Designing a minibinder against a Flavobacteriales peroxiredoxin

The target is a thioredoxin-dependent peroxiredoxin from a Flavobacteriales bacterium.

Target sequence: MNLGDPLPSFTLPDQDWNDLNSDQLLGHPCVLFFYPKDDTPGCVRQACSFRDQFAIFQDKGAEVIGISSDTPEVHRKFQEKYRLPYRLLSDKKGDLRKKFGVEASLLGLLPGRSTFIFDESGKLIHKFRSQLQAEKHIEEAIEALTKPV

Starting binder sequence: NKLEEERKKLLKEGKEIWKDPEVKKNLIKIYYENQKEIMEIKDEKMFERKMKGIIKKLGMTEEEFYKTKEGKYLRKYFDYEFKYLEEYRKELQ

Modelled complex:
Amino acid sequence: MNLGDPLPSFTLPDQDWNDLNSDQLLGHPCVLFFYPKDDTPGCVRQACSFRDQFAIFQDKGAEVIGISSDTPEVHRKFQEKYRLPYRLLSDKKGDLRKKFGVEASLLGLLPGRSTFIFDESGKLIHKFRSQLQAEKHIEEAIEALTKPV
Amino acid sequence: NKLEEERKKLLKEGKEIWKDPEVKKNLIKIYYENQKEIMEIKDEKMFERKMKGIIKKLGMTEEEFYKTKEGKYLRKYFDYEFKYLEEYRKELQ
């Protein structure tokens, strides 16, 4: 995906088996962060960092959404364990990860870690890829949402 | 473009490595058993420090480890990750 590209169309279940349709993300900024697997050390750090900074995203009117191949039930447990205040989507077959072009981790062996920021019209305004720097994803997202037009 | 060419080369090499199920299993084991330490590696100095402890837990010397397929590939993986981050920082200037 390249800057200026439209938000891909999708419908995926969240942790409560409620579908999120991508059209529901239009009209406000959104942050979509892809991560390898629920309840692993790196993903816990990343998810908790988004939680700890959640007020900033709320102030910007931005929705935060985490995406992995875990099931809704696994997402629910992860959300409850760490008190995550945002939706987690189940990309069970990895189709959305493929649409976004998320680079696999460990040189292709594991699902990757990348964050995408869209403006209120559904245009990509920033993307950030790092397999190792979990908290940097939050910094990049906040910075993208605070840049002057 | 130079970094993307290097990435494509490393992905091709990784595909050949994953054909060996024992090497694949070992890489996954090393990564997840040491993920806390691995996720702290932000540069070459941290790589050397953290990997030293990981390799010792495997019962190996650094010289022995980096001669294995697993060791050579992890070295290449982190080299690529550091180069990627360096290029990203330059782009933000």

All structures and binding outcomes here come from computation, not measurement.

What does Y32L+Q35I+L92Y do to the starting binder, our first reference? In the binder's second helix, Tyr32 packs against target Thr40 and Leu110, and Gln35 against target Pro41, while Leu92 in the fifth helix has no lasting target contact. Predicted affinity falls sharply, and the variant has no reliable binding pose. Losing the aromatic ring at 32 may matter, but the three substitutions cannot be judged separately.

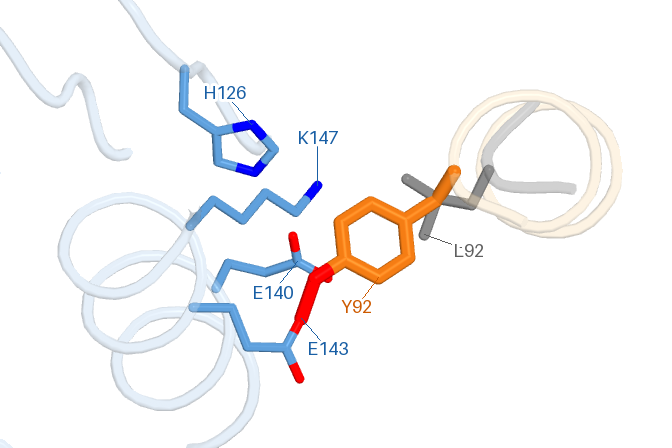
L92Y is shown with target His126, Glu140, Glu143 and Lys147, with the old side chain gray, the new one orange and target residues blue. The close-ups each come from a single predicted structure, whose polar contacts are dashed; the text counts only contacts that most of the models share.

How does E81Q fare? Binder Glu81, in the fifth helix, forms a salt bridge with target Arg129 and rests against Gln131 and Leu132, though it also lies near the like-charged Glu103. The substitution is expected to hurt badly, leaving no dependable model of the complex. Glutamine keeps the shape but drops the charge, so the attraction to Arg129 probably outweighs any repulsion from Glu103.

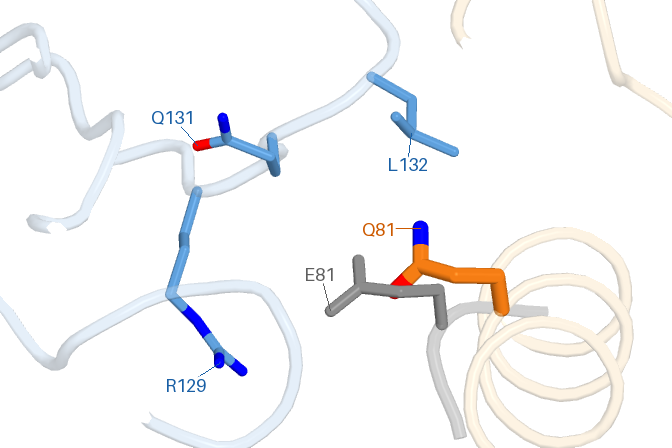
E81Q is shown with target Arg129, Gln131 and Leu132.

What happens with K24H+I41V+E81Q? Binder Lys24, in the second helix, lies against target Leu109, Ile41 in a loop grazes target Leu132, and Glu81 pairs with target Arg129. The set is predicted to destabilize the complex severely, and no clear pose emerges. E81Q does this much alone, so little can be learned about the other two.

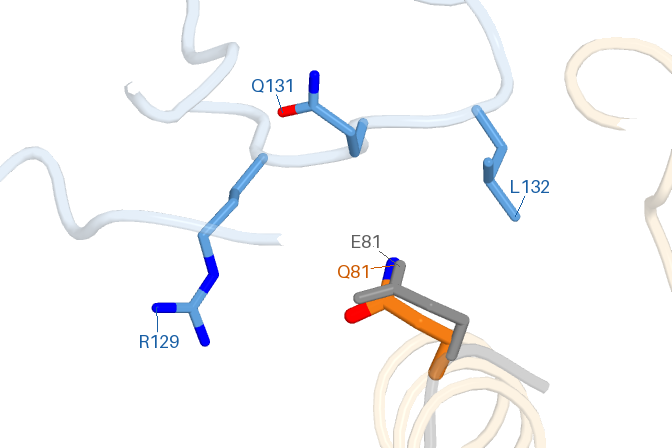
E81Q from this set appears beside target Arg129, Gln131 and Leu132.

What is the effect of Y31F+M39L+E81L? In the binder's second helix, Tyr31 touches target Leu106 and Leu110, while Met39 contacts target Gly42 and Leu132 and hydrogen-bonds through its backbone to Arg45. Glu81 supplies the salt bridge to target Arg129. Predicted affinity falls steeply, with the binder's placement uncertain. Removing the charge at 81 is again a plausible cause, though the other substitutions may contribute.

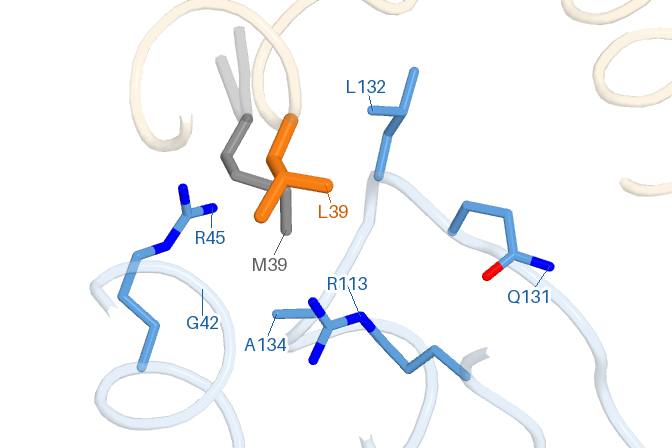
M39L, overlaid on the reference pose, is shown with target Gly42, Arg45, Arg113 and Leu132.

How does the binder respond to F78W? Its Phe78, in the fifth helix, packs against target Leu132. The change is expected to hurt greatly, and the complex can no longer be modelled with confidence. Tryptophan's larger double ring may not fit the space that phenylalanine occupies.

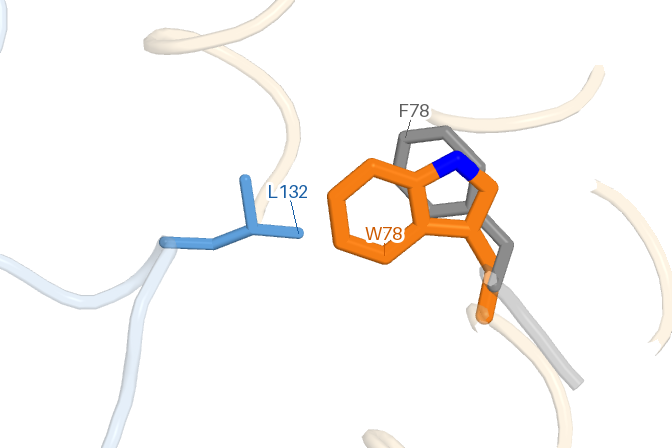
F78W is shown beside target Leu132.

What about Y80N? Binder Tyr80, also in the fifth helix, only brushes target Glu103, Leu107 and Arg129. Predicted affinity falls a long way, and no trustworthy pose remains. Such light contacts do not explain the result. The ring may support the binder's own fold, and asparagine is generally poor at sustaining a helix.

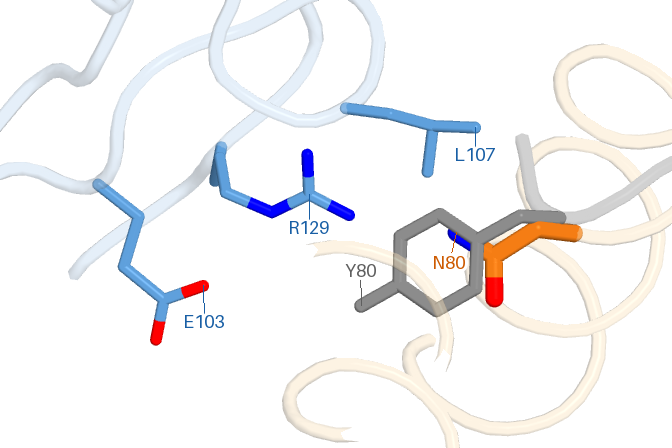
Y80N is shown with target Glu103, Leu107 and Arg129.

What does Y88H do? Late in the binder's fifth helix, Tyr88 hydrogen-bonds to target His126 and Glu140 and packs against Phe128 and Glu140. The substitution is predicted to destabilize the complex. Histidine keeps only the Phe128 contact, although binder Tyr80 gains a hydrogen bond to target Glu103. The shorter side chain probably cannot reach the partners of the tyrosine hydroxyl.

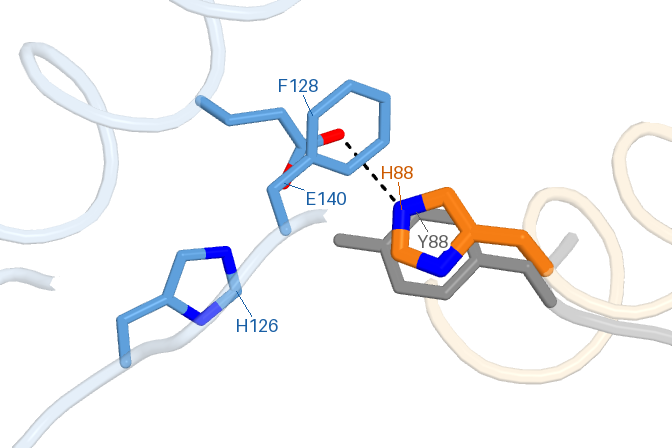
Y88H is shown with target His126, Phe128 and Glu140.

How does M39P compare with the reference? Binder Met39 contacts target Gly42 and Leu132, with its backbone bonded to target Arg45. A large fall in affinity is predicted, and the binder finds no convincing pose. Proline lacks methionine's reach and has no backbone amide hydrogen, so it likely gives up packing and distorts the second helix as well.

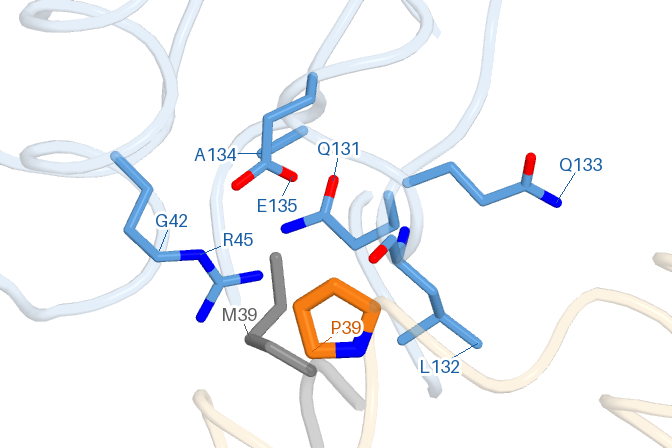
M39P is shown with target Gly42, Arg45, Leu132 and neighboring residues.

And M39V, which replaces the same methionine between target Gly42 and Leu132? This is expected to hurt, though less than proline, and the pose is again uncertain. Valine is hydrophobic but short and branched near the backbone, which suggests that the site needs methionine's length or flexibility too.

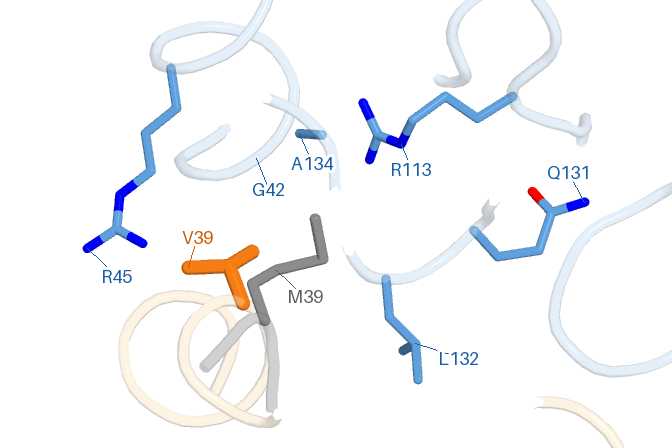
M39V is shown with target Gly42, Arg45, Arg113 and Leu132.

What comes of L11V+L27V+Y73F? Binder Leu11 in the first helix and Tyr73 in the fifth both touch target Leu107, while Leu27 in the second touches target Leu109. Predicted affinity rises, and this variant becomes the reference. Both valines keep those contacts, and Phe73 adds target Leu106. Elsewhere, binder Tyr80 gains a hydrogen bond to target Glu103, while the Met39 backbone bond and the packing of Glu81 on target Leu132 and Leu85 on target Gln133 are lost. A ring without a hydroxyl may suit this leucine-rich target loop, but no single substitution can take the credit.

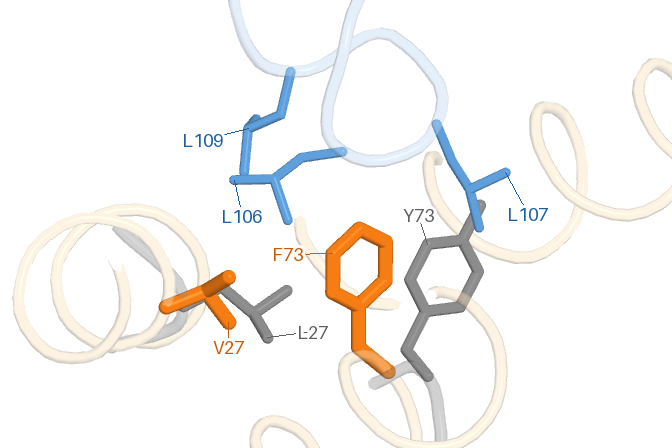
Y73F and L27V are shown with target Leu106, Leu107 and Leu109.

How does R7F+Y32G+Y77F fare on this new reference? Binder Arg7, in the first helix, forms a salt bridge with target Glu103 and a hydrogen bond to the backbone of Ala104. Tyr32 covers target Thr40 and Leu110, and Tyr77, in the fifth helix, hydrogen-bonds to target Ser105 and packs against Leu106 and Leu107. The combination is predicted to destabilize the complex greatly, with no reliable pose. It removes a charge pair, hydrogen bonds and an entire ring at once, so the cause cannot be singled out.

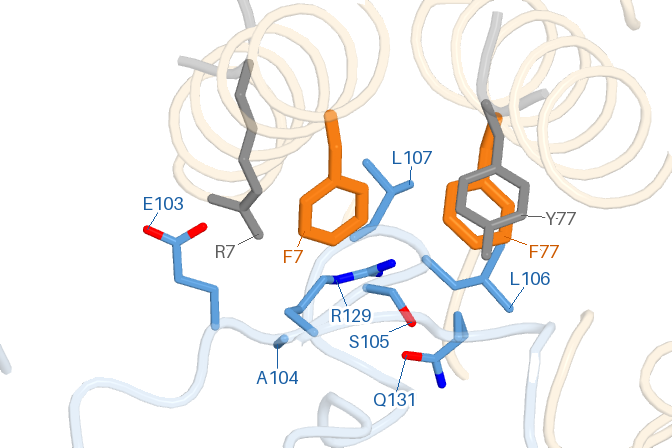
Y77F and R7F are shown with target Glu103, Ala104, Ser105, Leu106 and Leu107.

What does Y77F do alone? It removes the hydroxyl that links binder Tyr77 to target Ser105, leaving the ring that lies on Leu106 and Leu107. The substitution is expected to help, and it is carried into the reference. Phe77 keeps both leucines and also reaches target Gln131 and Leu132. Binder Glu81 regains target Leu132 and bonds to the backbone of Gln131, while Tyr80 loses its bond to target Glu103. Closer nonpolar packing seems worth more here than the Ser105 bond. The previous trial's loss therefore probably comes from R7F, Y32G or both.

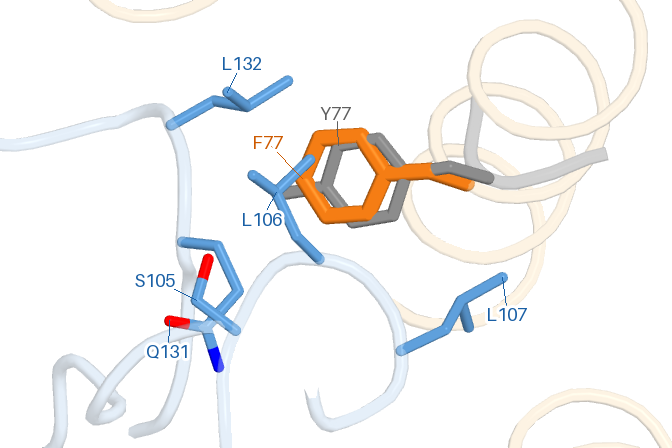
Y77F is shown with target Ser105, Leu106, Leu107, Gln131 and Leu132.

What follows from L85T? In the current reference, Leu85 of the binder's fifth helix makes only glancing contact with target Gln133. Predicted affinity falls. Threonine touches Gln133 just as lightly, but binder Arg7 loses its bonds to target Glu103 and Ala104, while Tyr80 gains contact with Glu103 and Lys36 with target Pro41. The local contacts offer no explanation, though threonine's weaker helix preference could shift the binder.

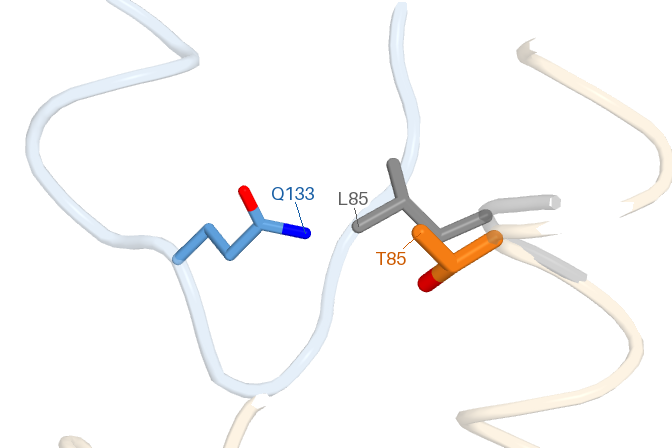
L85T is shown beside target Gln133.

How does M39I turn out? Binder Met39 now packs against target Gly42 and Leu132 without the backbone bond. The change is predicted to destabilize the complex. Isoleucine touches target Gly42 and Arg45 but loses Leu132, and new contacts from binder Trp18 to target Gly108 and from binder Glu40 to target Arg45, a salt bridge, do not compensate. Like valine, it branches early and probably cannot span the site.

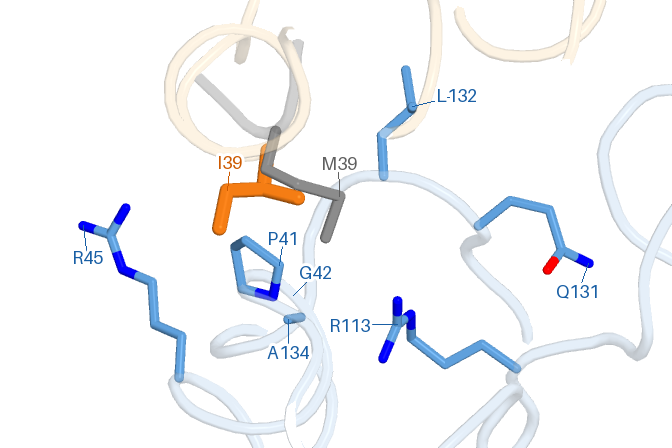
M39I is shown with target Gly42, Arg45, Arg113 and Leu132.

What about the neighboring substitution, E40M? Binder Glu40, in the second helix, scarcely reaches target Arg45. Predicted affinity is essentially unchanged, and the reference stays. Methionine is equally peripheral, although binder Met39 recovers its backbone bond to Arg45 and Leu85 meets target Phe128. The charge at 40 appears to contribute little.

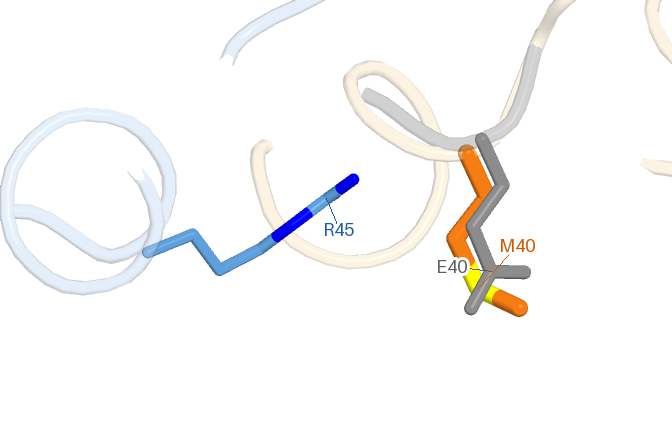
E40M is shown beside target Arg45.

What is the effect of Y32W? Binder Tyr32 rests on target Thr40 and Leu110. The substitution is predicted to stabilize the complex, and it joins the reference. Tryptophan keeps both contacts and extends to target Pro36 and Lys37. Binder Met39 regains its backbone bond, Lys42 meets target Gln133 and Leu85 meets target Lys136, while Gln35 loses a bond to the backbone of target Gly42. The broader ring likely covers more of these target loops, which fits the losses in both sets that shrink residue 32.

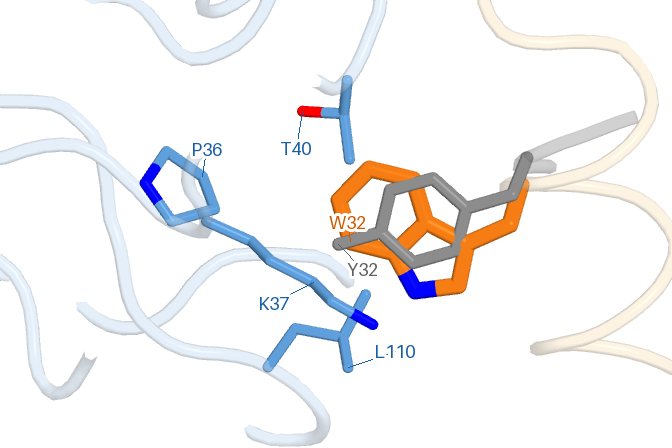
Y32W is shown with target Pro36, Lys37, Thr40 and Leu110.

How does the binder take L10K? Leu10, in its first helix, packs against target Leu107. The change is expected neither to help nor to hurt, and it is not kept. Lysine still touches Leu107, presumably through its hydrocarbon stem, with the charge left in solvent. Binder Val11 loses that leucine, while Val27 gains target Leu106 and Tyr80 bonds to target Glu103.

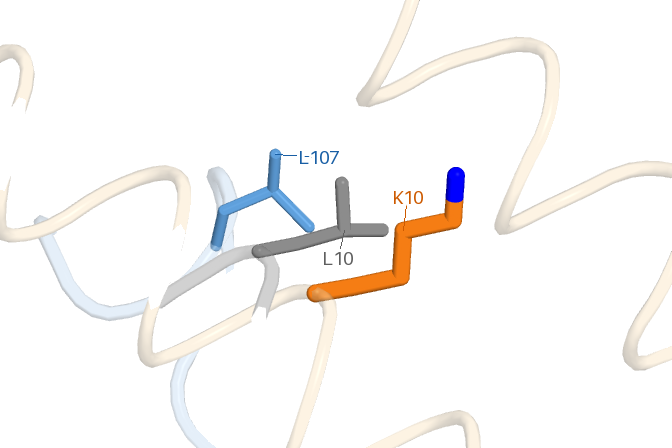
L10K is shown beside target Leu107.

What does M39E do? Binder Met39 once more combines packing on target Gly42 and Leu132 with a backbone bond to Arg45. Predicted affinity falls sharply. Glutamate forms salt bridges with target Arg45 and Arg113 and still touches Leu132, but the Gly42 contact and backbone bond disappear. So do the links from binder Lys42, Glu81 and Leu85 to target Gln133, the Gln131 backbone and Lys136, respectively. Partly burying a charge may cost more than the salt bridges return.

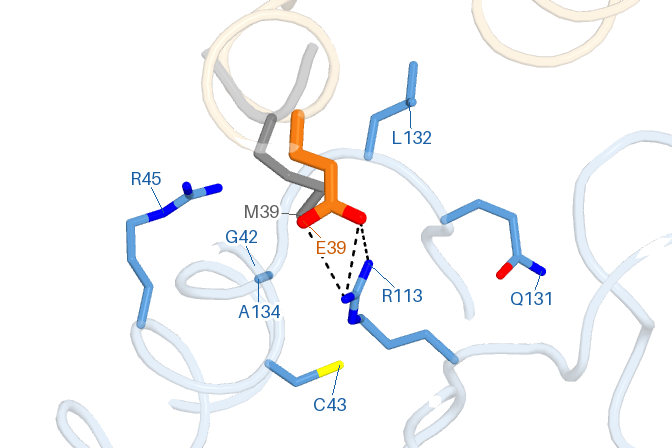
M39E is shown with target Gly42, Arg45, Arg113 and Leu132.

The best design overall carries L11V+L27V+Y32W+Y73F+Y77F. Its predicted affinity is far above that of the starting binder, and its interface is modelled with confidence.

Final binder sequence: NKLEEERKKLVKEGKEIWKDPEVKKNVIKIYWENQKEIMEIKDEKMFERKMKGIIKKLGMTEEEFYKTKEGKFLRKFFDYEFKYLEEYRKELQ

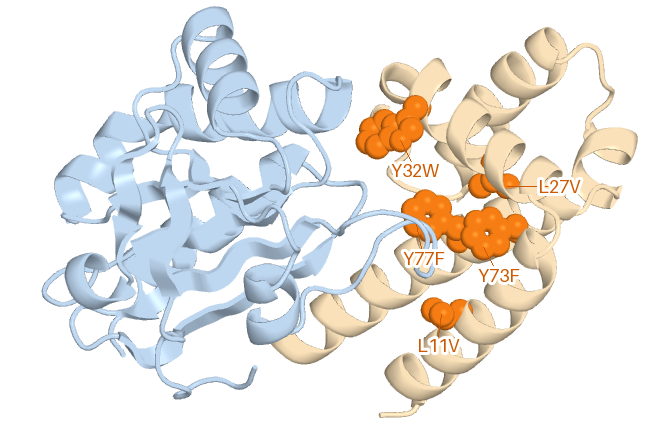
The whole final complex is shown with the target pale blue, the binder pale orange and the side chains that differ from the start as orange spheres.

For this target, the predictions favor nonpolar cover for its Leu106, Leu107, Leu109 and Leu110. Binder Phe77 bridges from that loop to target Leu132, supported by Phe73, Tyr31 and the aliphatic residues nearby, although the substitutions at 11, 27 and 73 are favored only as a group. Binder position 32 prefers a broad tryptophan against target Pro36, Lys37 and Thr40. Position 39 does best with long, flexible, uncharged methionine between target Gly42 and Leu132, and position 78 with phenylalanine against Leu132.

The favored polar anchors are binder Glu81 against target Arg129 and binder Tyr88 against target His126 and Glu140. Binder Arg7, paired with target Glu103, may be another, but it is never changed alone. Binder Tyr80 and Leu85 are worth keeping even where their contacts look slight, whereas positions 10 and 40 tolerate the substitutions tried. The predictions argue against neutralizing 81, enlarging 78, shortening 80 or 88, and placing proline, an early-branching side chain or a negative charge at 39, even when that charge makes new salt bridges.